Reading substitutions in a minibinder against a Mur ligase domain

The target is a Mur ligase C-terminal domain-containing protein from Hyphomicrobiales, possibly just one domain of it. The site is mostly loops, with a little helix, and mixes charged, polar and aromatic side chains.

Target sequence: MEQVARVGHVLFVNDSKATNADAAGKALGSLDDIYWIVGGRAKDGGLAGLEPFYPKIARAYLIGEAAEDFAHQLGNAIPHVACGTLEAAVAQAAADASLSQGPEPVVLLSPACASYDQFDNFAKRGDAFRELVMRLDGATSVTQQGKAA

Starting binder, 74 residues: GLDDEEIEEILRIFEEVARERGSRNIPAYRSEVKAALEAYARGDYKFFGRILDDFDDEEMRLFLEALARYLARQ

Nothing here is measured in a lab: every structure and every outcome is computed. Each trial makes one substitution in the parent sequence, meaning the best design so far.

Trial 1 changes D to Y at position 56, in a binder loop. The starting design has no reliable pose, so D56 has no known partners. The result is a predicted loss of affinity. The variant cannot be placed reliably either, leaving no contacts to explain the drop, and D56 stays.

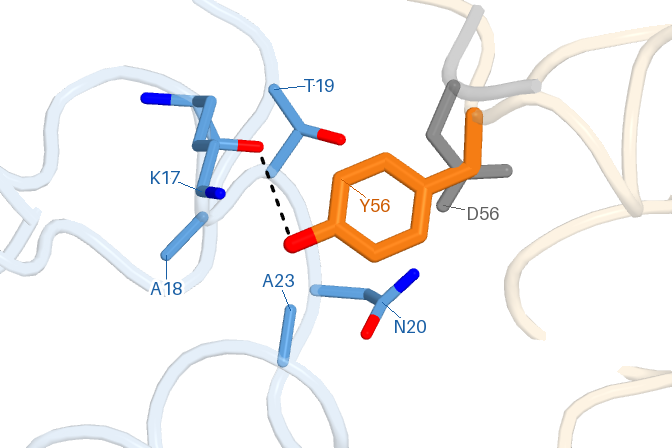
D56Y near target K17, T19 and A23, with the old side chain gray, the new one orange and target residues blue. The close-ups each come from a single predicted structure, whose polar contacts are dashed; the text goes by what most predictions agree on, which may be fewer bonds.

Trial 2 changes E to S at position 32, in helix 2 of the still unplaced binder. Bearing this substitution, the binder is predicted to bind more strongly. A pose emerges in which S32 hydrogen bonds to target K43. A short polar side chain may fit here better than a long acidic one. S32 joins the parent sequence.

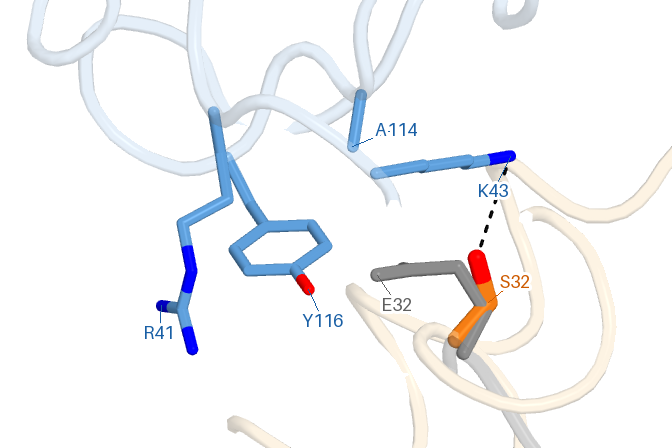
E32S with target R41, K43, A114 and Y116.

Trial 3 changes I to M at position 51, in helix 3, where isoleucine packs against target Y116. The modelled grip loosens, and the pose becomes uncertain. Methionine is also hydrophobic, so the firmer, branched shape of isoleucine probably matters.

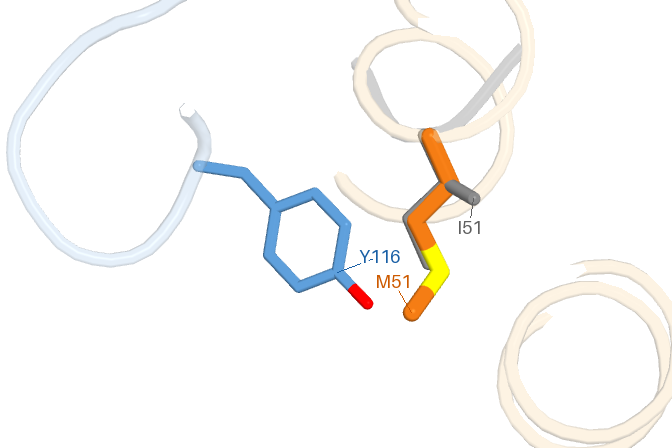
I51M beside target Y116.

Trial 4 changes D to T at position 54, in helix 3. The aspartate rests against target A114, S115 and N121, hydrogen bonding to the S115 side chain and the backbones of S115 and F122. Predicted affinity turns out far lower, with no dependable pose. Threonine likely cannot replace a carboxylate's hydrogen bonding.

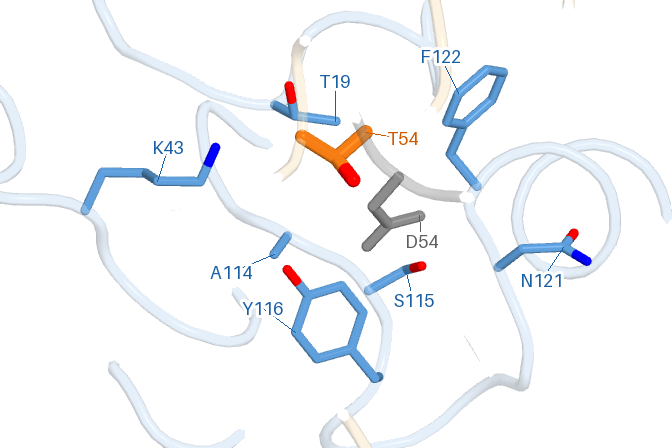
D54T among target A114, S115, N121 and F122.

Trial 5 changes S to W at position 31, in helix 2, where serine touches target D44 and hydrogen bonds to its backbone. By prediction, the binder may well bind just as before. Tryptophan lies against target R41, K43, D44 and Y116, but binder D54 loses its packing on S115 and binder E59 its salt bridge to K43. Gains and losses perhaps cancel, and S31 stays.

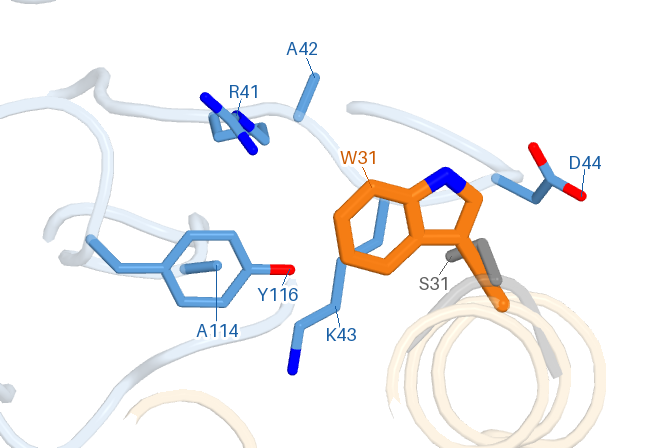
S31W with target R41, K43, D44 and Y116.

Trial 6 changes F to Q at position 47, in helix 3, where the ring packs against target Y116. Compared with the parent sequence, computed binding is about equivalent. Glutamine only grazes Y116, suggesting that this packing contributes little. F47 remains.

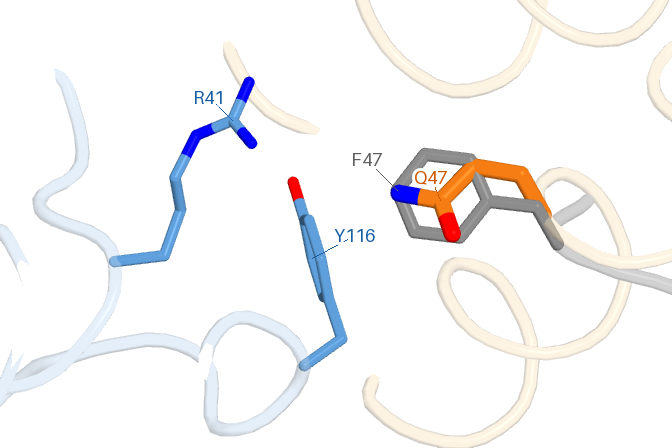
F47Q near target R41 and Y116.

Trial 7 changes A to W at position 35, in helix 2, where alanine hardly reaches target Y116. The variant shows a large predicted gain in affinity. Tryptophan packs against target R41, A42, K43, A114 and Y116, plausibly filling vacant space between two loops, where the aliphatic stems of arginine and lysine suit a broad ring.

Nearby contacts shift too. Binder S31 trades packing on D44 for packing on K43 and a new hydrogen bond to D44. Binder D54 swaps its bond to the S115 backbone for one to Y116, and binder R50 releases the Y116 backbone. W35 is carried forward.

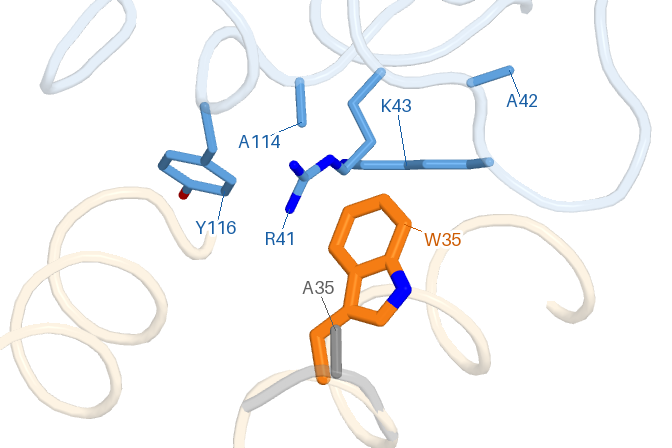
A35W with target R41, A42, K43, A114 and Y116.

Trial 8 changes D to S at position 3, in a binder loop with no lasting target contact. With this substitution, the binder is expected to bind with unchanged strength. Serine makes no steady contact either, as fits a position away from the interface, and D3 stays.

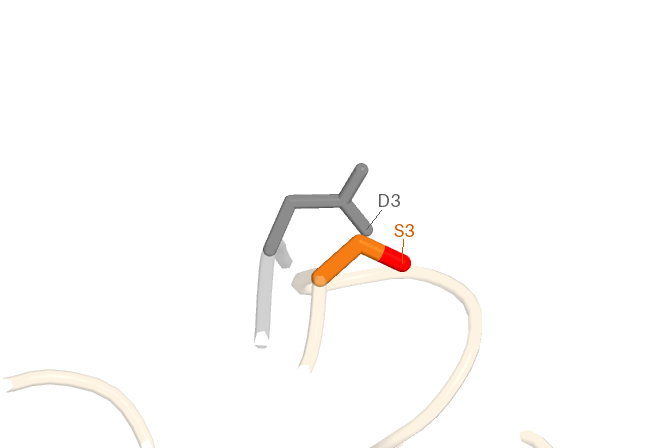
D3S, with no target residue close enough to draw.

Trial 9 changes R to H at position 50, in helix 3. Arginine packs against target D120 and hydrogen bonds to its backbone. The predicted grip stays much as it was. Histidine keeps the packing without the hydrogen bond, while binder W35 loses touch with target A42. Those contacts seem dispensable here, though R50 is retained.

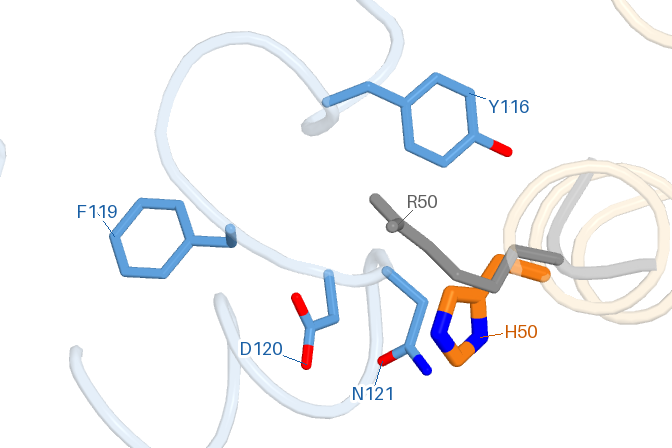
R50H near target Y116, F119, D120 and N121.

Trial 10 changes I to G at position 51, removing the side chain that rests on target Y116. Computed affinity comes out much lower. Glycine scarcely touches the ring and may also destabilize helix 3. Together with the methionine result, this suggests a need for well-fitted hydrophobic bulk.

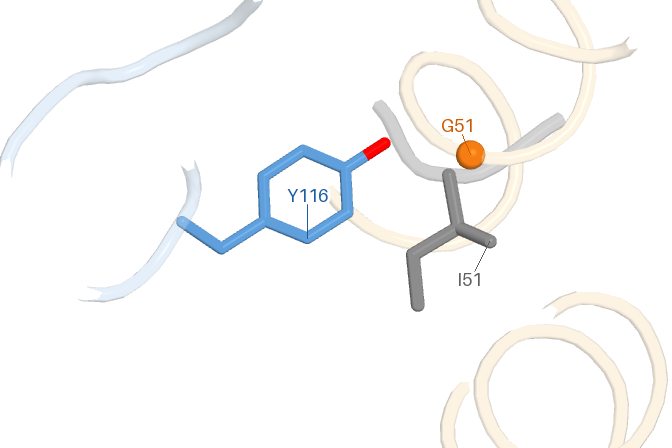
I51G beside target Y116.

Trial 11 changes D to Y at position 56, now in a parent sequence carrying S32 and W35, where D56 has no steady partner. The prediction is that the binder may well bind more avidly. Tyrosine packs against target K17 and A23 and hydrogen bonds to the T19 side chain and the K17 and T19 backbones.

This same substitution hurt in trial 1, so its value depends on the background. Presumably the ring and hydroxyl help only once the rest of the binder is seated. Y56 is kept.

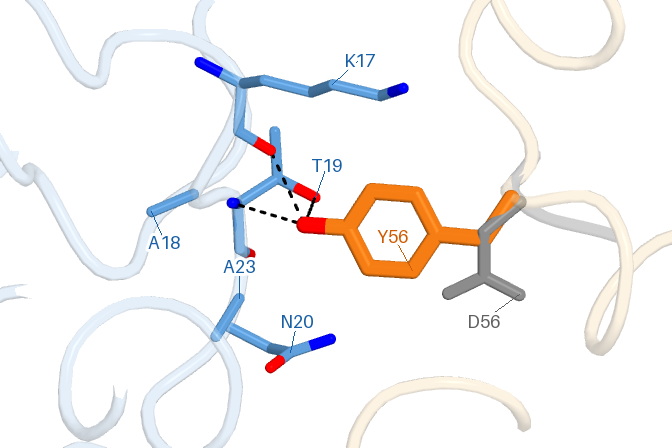
D56Y with target K17, A18, T19, N20 and A23.

Trial 12 changes Y to L at position 29, in helix 2, where tyrosine just brushes target N20. Against the parent sequence, predicted binding is far worse. Leucine has no steady target contact, and binder N25 loses its hydrogen bond to target D22. These small changes hardly explain so large a drop, though Y29 might support the binder's own shape.

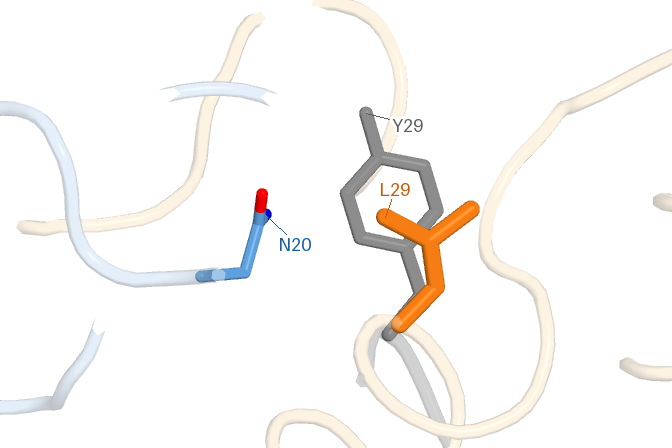
Y29L near target N20.

Trial 13 changes D to A at position 54. In the current parent sequence, the aspartate hydrogen bonds to target Y116 and packs against Y116, N121 and F122. The variant gives a predicted loss of affinity. Alanine retains only the F122 contact. As with threonine, the missing carboxylate is the likely cause.

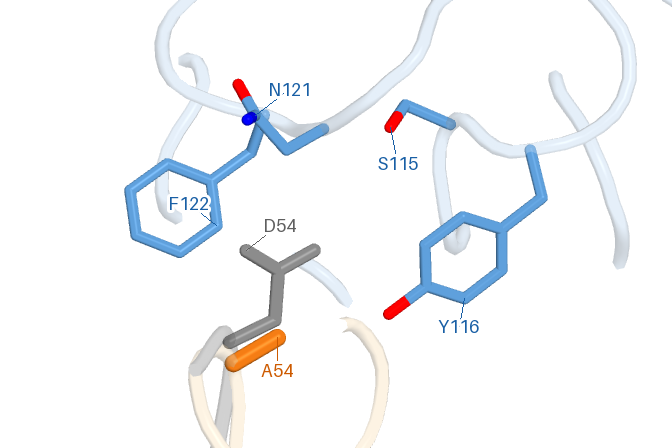
D54A with target S115, Y116, N121 and F122.

Trial 14 changes R to F at position 50, where arginine now forms a salt bridge with target D120 alongside its packing and backbone hydrogen bond. Carrying phenylalanine, the binder is predicted to bind far less strongly and has no trustworthy pose. Since histidine was tolerated, albeit in an earlier parent sequence, lost charge may not be the whole reason. A wholly nonpolar ring probably suits this acidic neighbor poorly.

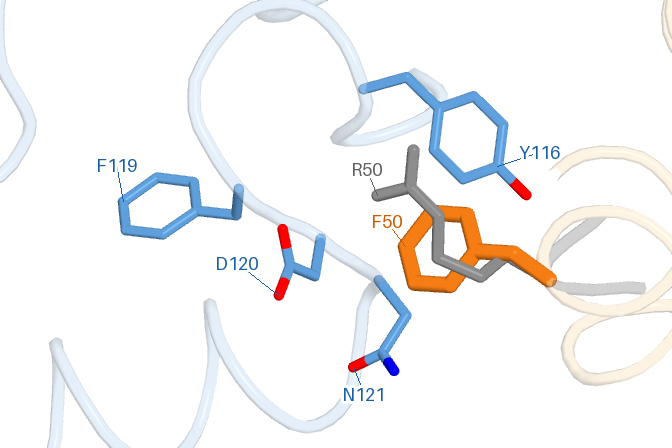
R50F laid onto the earlier design's pose, near target Y116, F119, D120 and N121.

Trial 15 changes R to K at position 24, in a binder loop, where arginine forms a salt bridge with target D22. The modelled grip is essentially unaltered. Lysine keeps the charge but holds no steady contact, so the bridge itself appears to add little. R24 stays.

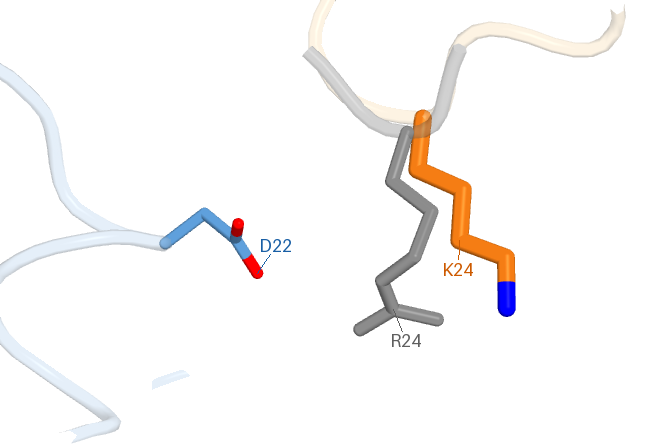
R24K near target D22.

Trial 16 changes A to K at position 28, in helix 2, where alanine sits against target N20 and K43. Expected affinity turns out far lower, and the binder can no longer be placed with confidence. Lysine probably crowds a close fit and brings positive charge next to K43.

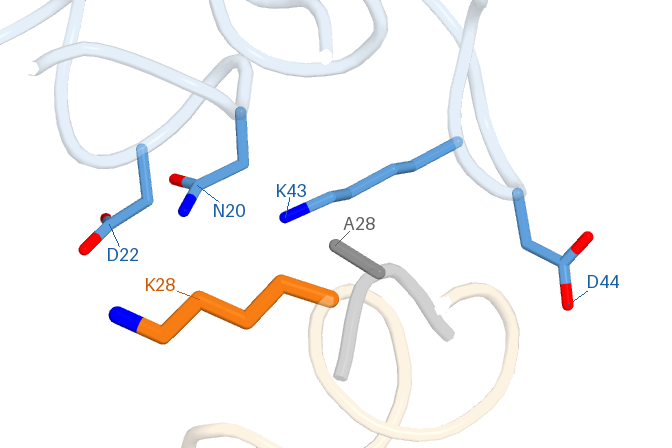
A28K with target N20, D22, K43 and D44.

Trial 17 changes S to D at position 31. Serine now packs against target K43 and hydrogen bonds to both the side chain and backbone of D44. In the prediction, the binder may well bind far less avidly, and its pose is unresolved. Tryptophan was tolerated in an earlier parent sequence, so repulsion from D44 is a likelier cause than size.

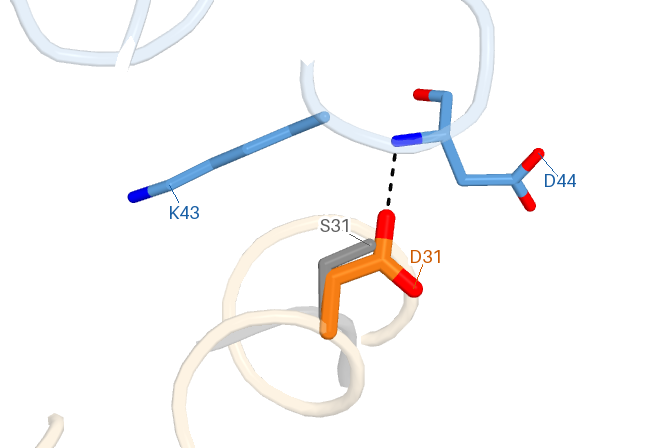
S31D beside target K43 and D44.

The best design overall combines E to S at position 32, A to W at position 35 and D to Y at position 56. It has a confidently modelled interface and is predicted to bind far better than the start.

Final sequence: GLDDEEIEEILRIFEEVARERGSRNIPAYRSSVKWALEAYARGDYKFFGRILDDFYDEEMRLFLEALARYLARQ

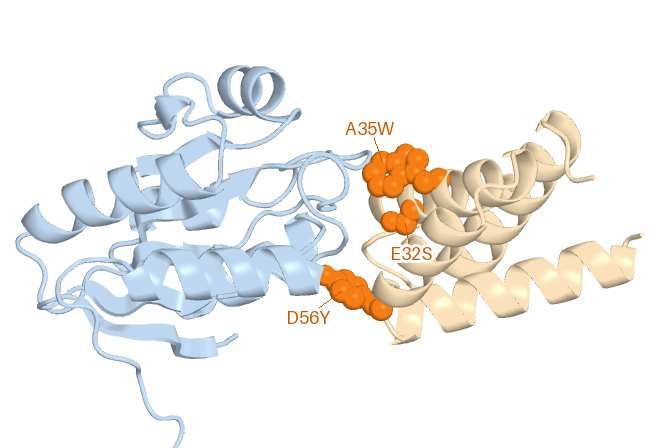
The final complex, target pale blue and binder pale orange, with side chains that differ from the start as orange spheres.

For this target, the predictions favor a large aromatic at binder position 35, between the target's R41 to K43 loop and Y116, and a branched hydrophobic isoleucine at 51 against Y116. They favor aspartate at 54, near target Y116, N121 and F122, and a side chain with polar character at 50, facing D120. Around target K43 and D44, they favor small residues: alanine at 28, serine at 32 and serine at 31, although 31 can accept bulk in at least one background. Once the binder is seated, tyrosine at 56 extends the interface to target K17, T19 and A23.

Binder positions 3, 24 and 47 tolerate the substitutions tried, while Y29 is worth keeping despite its faint contact. The predictions argue against lysine at 28, leucine at 29, negative charge at 31, phenylalanine at 50, methionine or glycine at 51, and giving up the carboxylate at 54.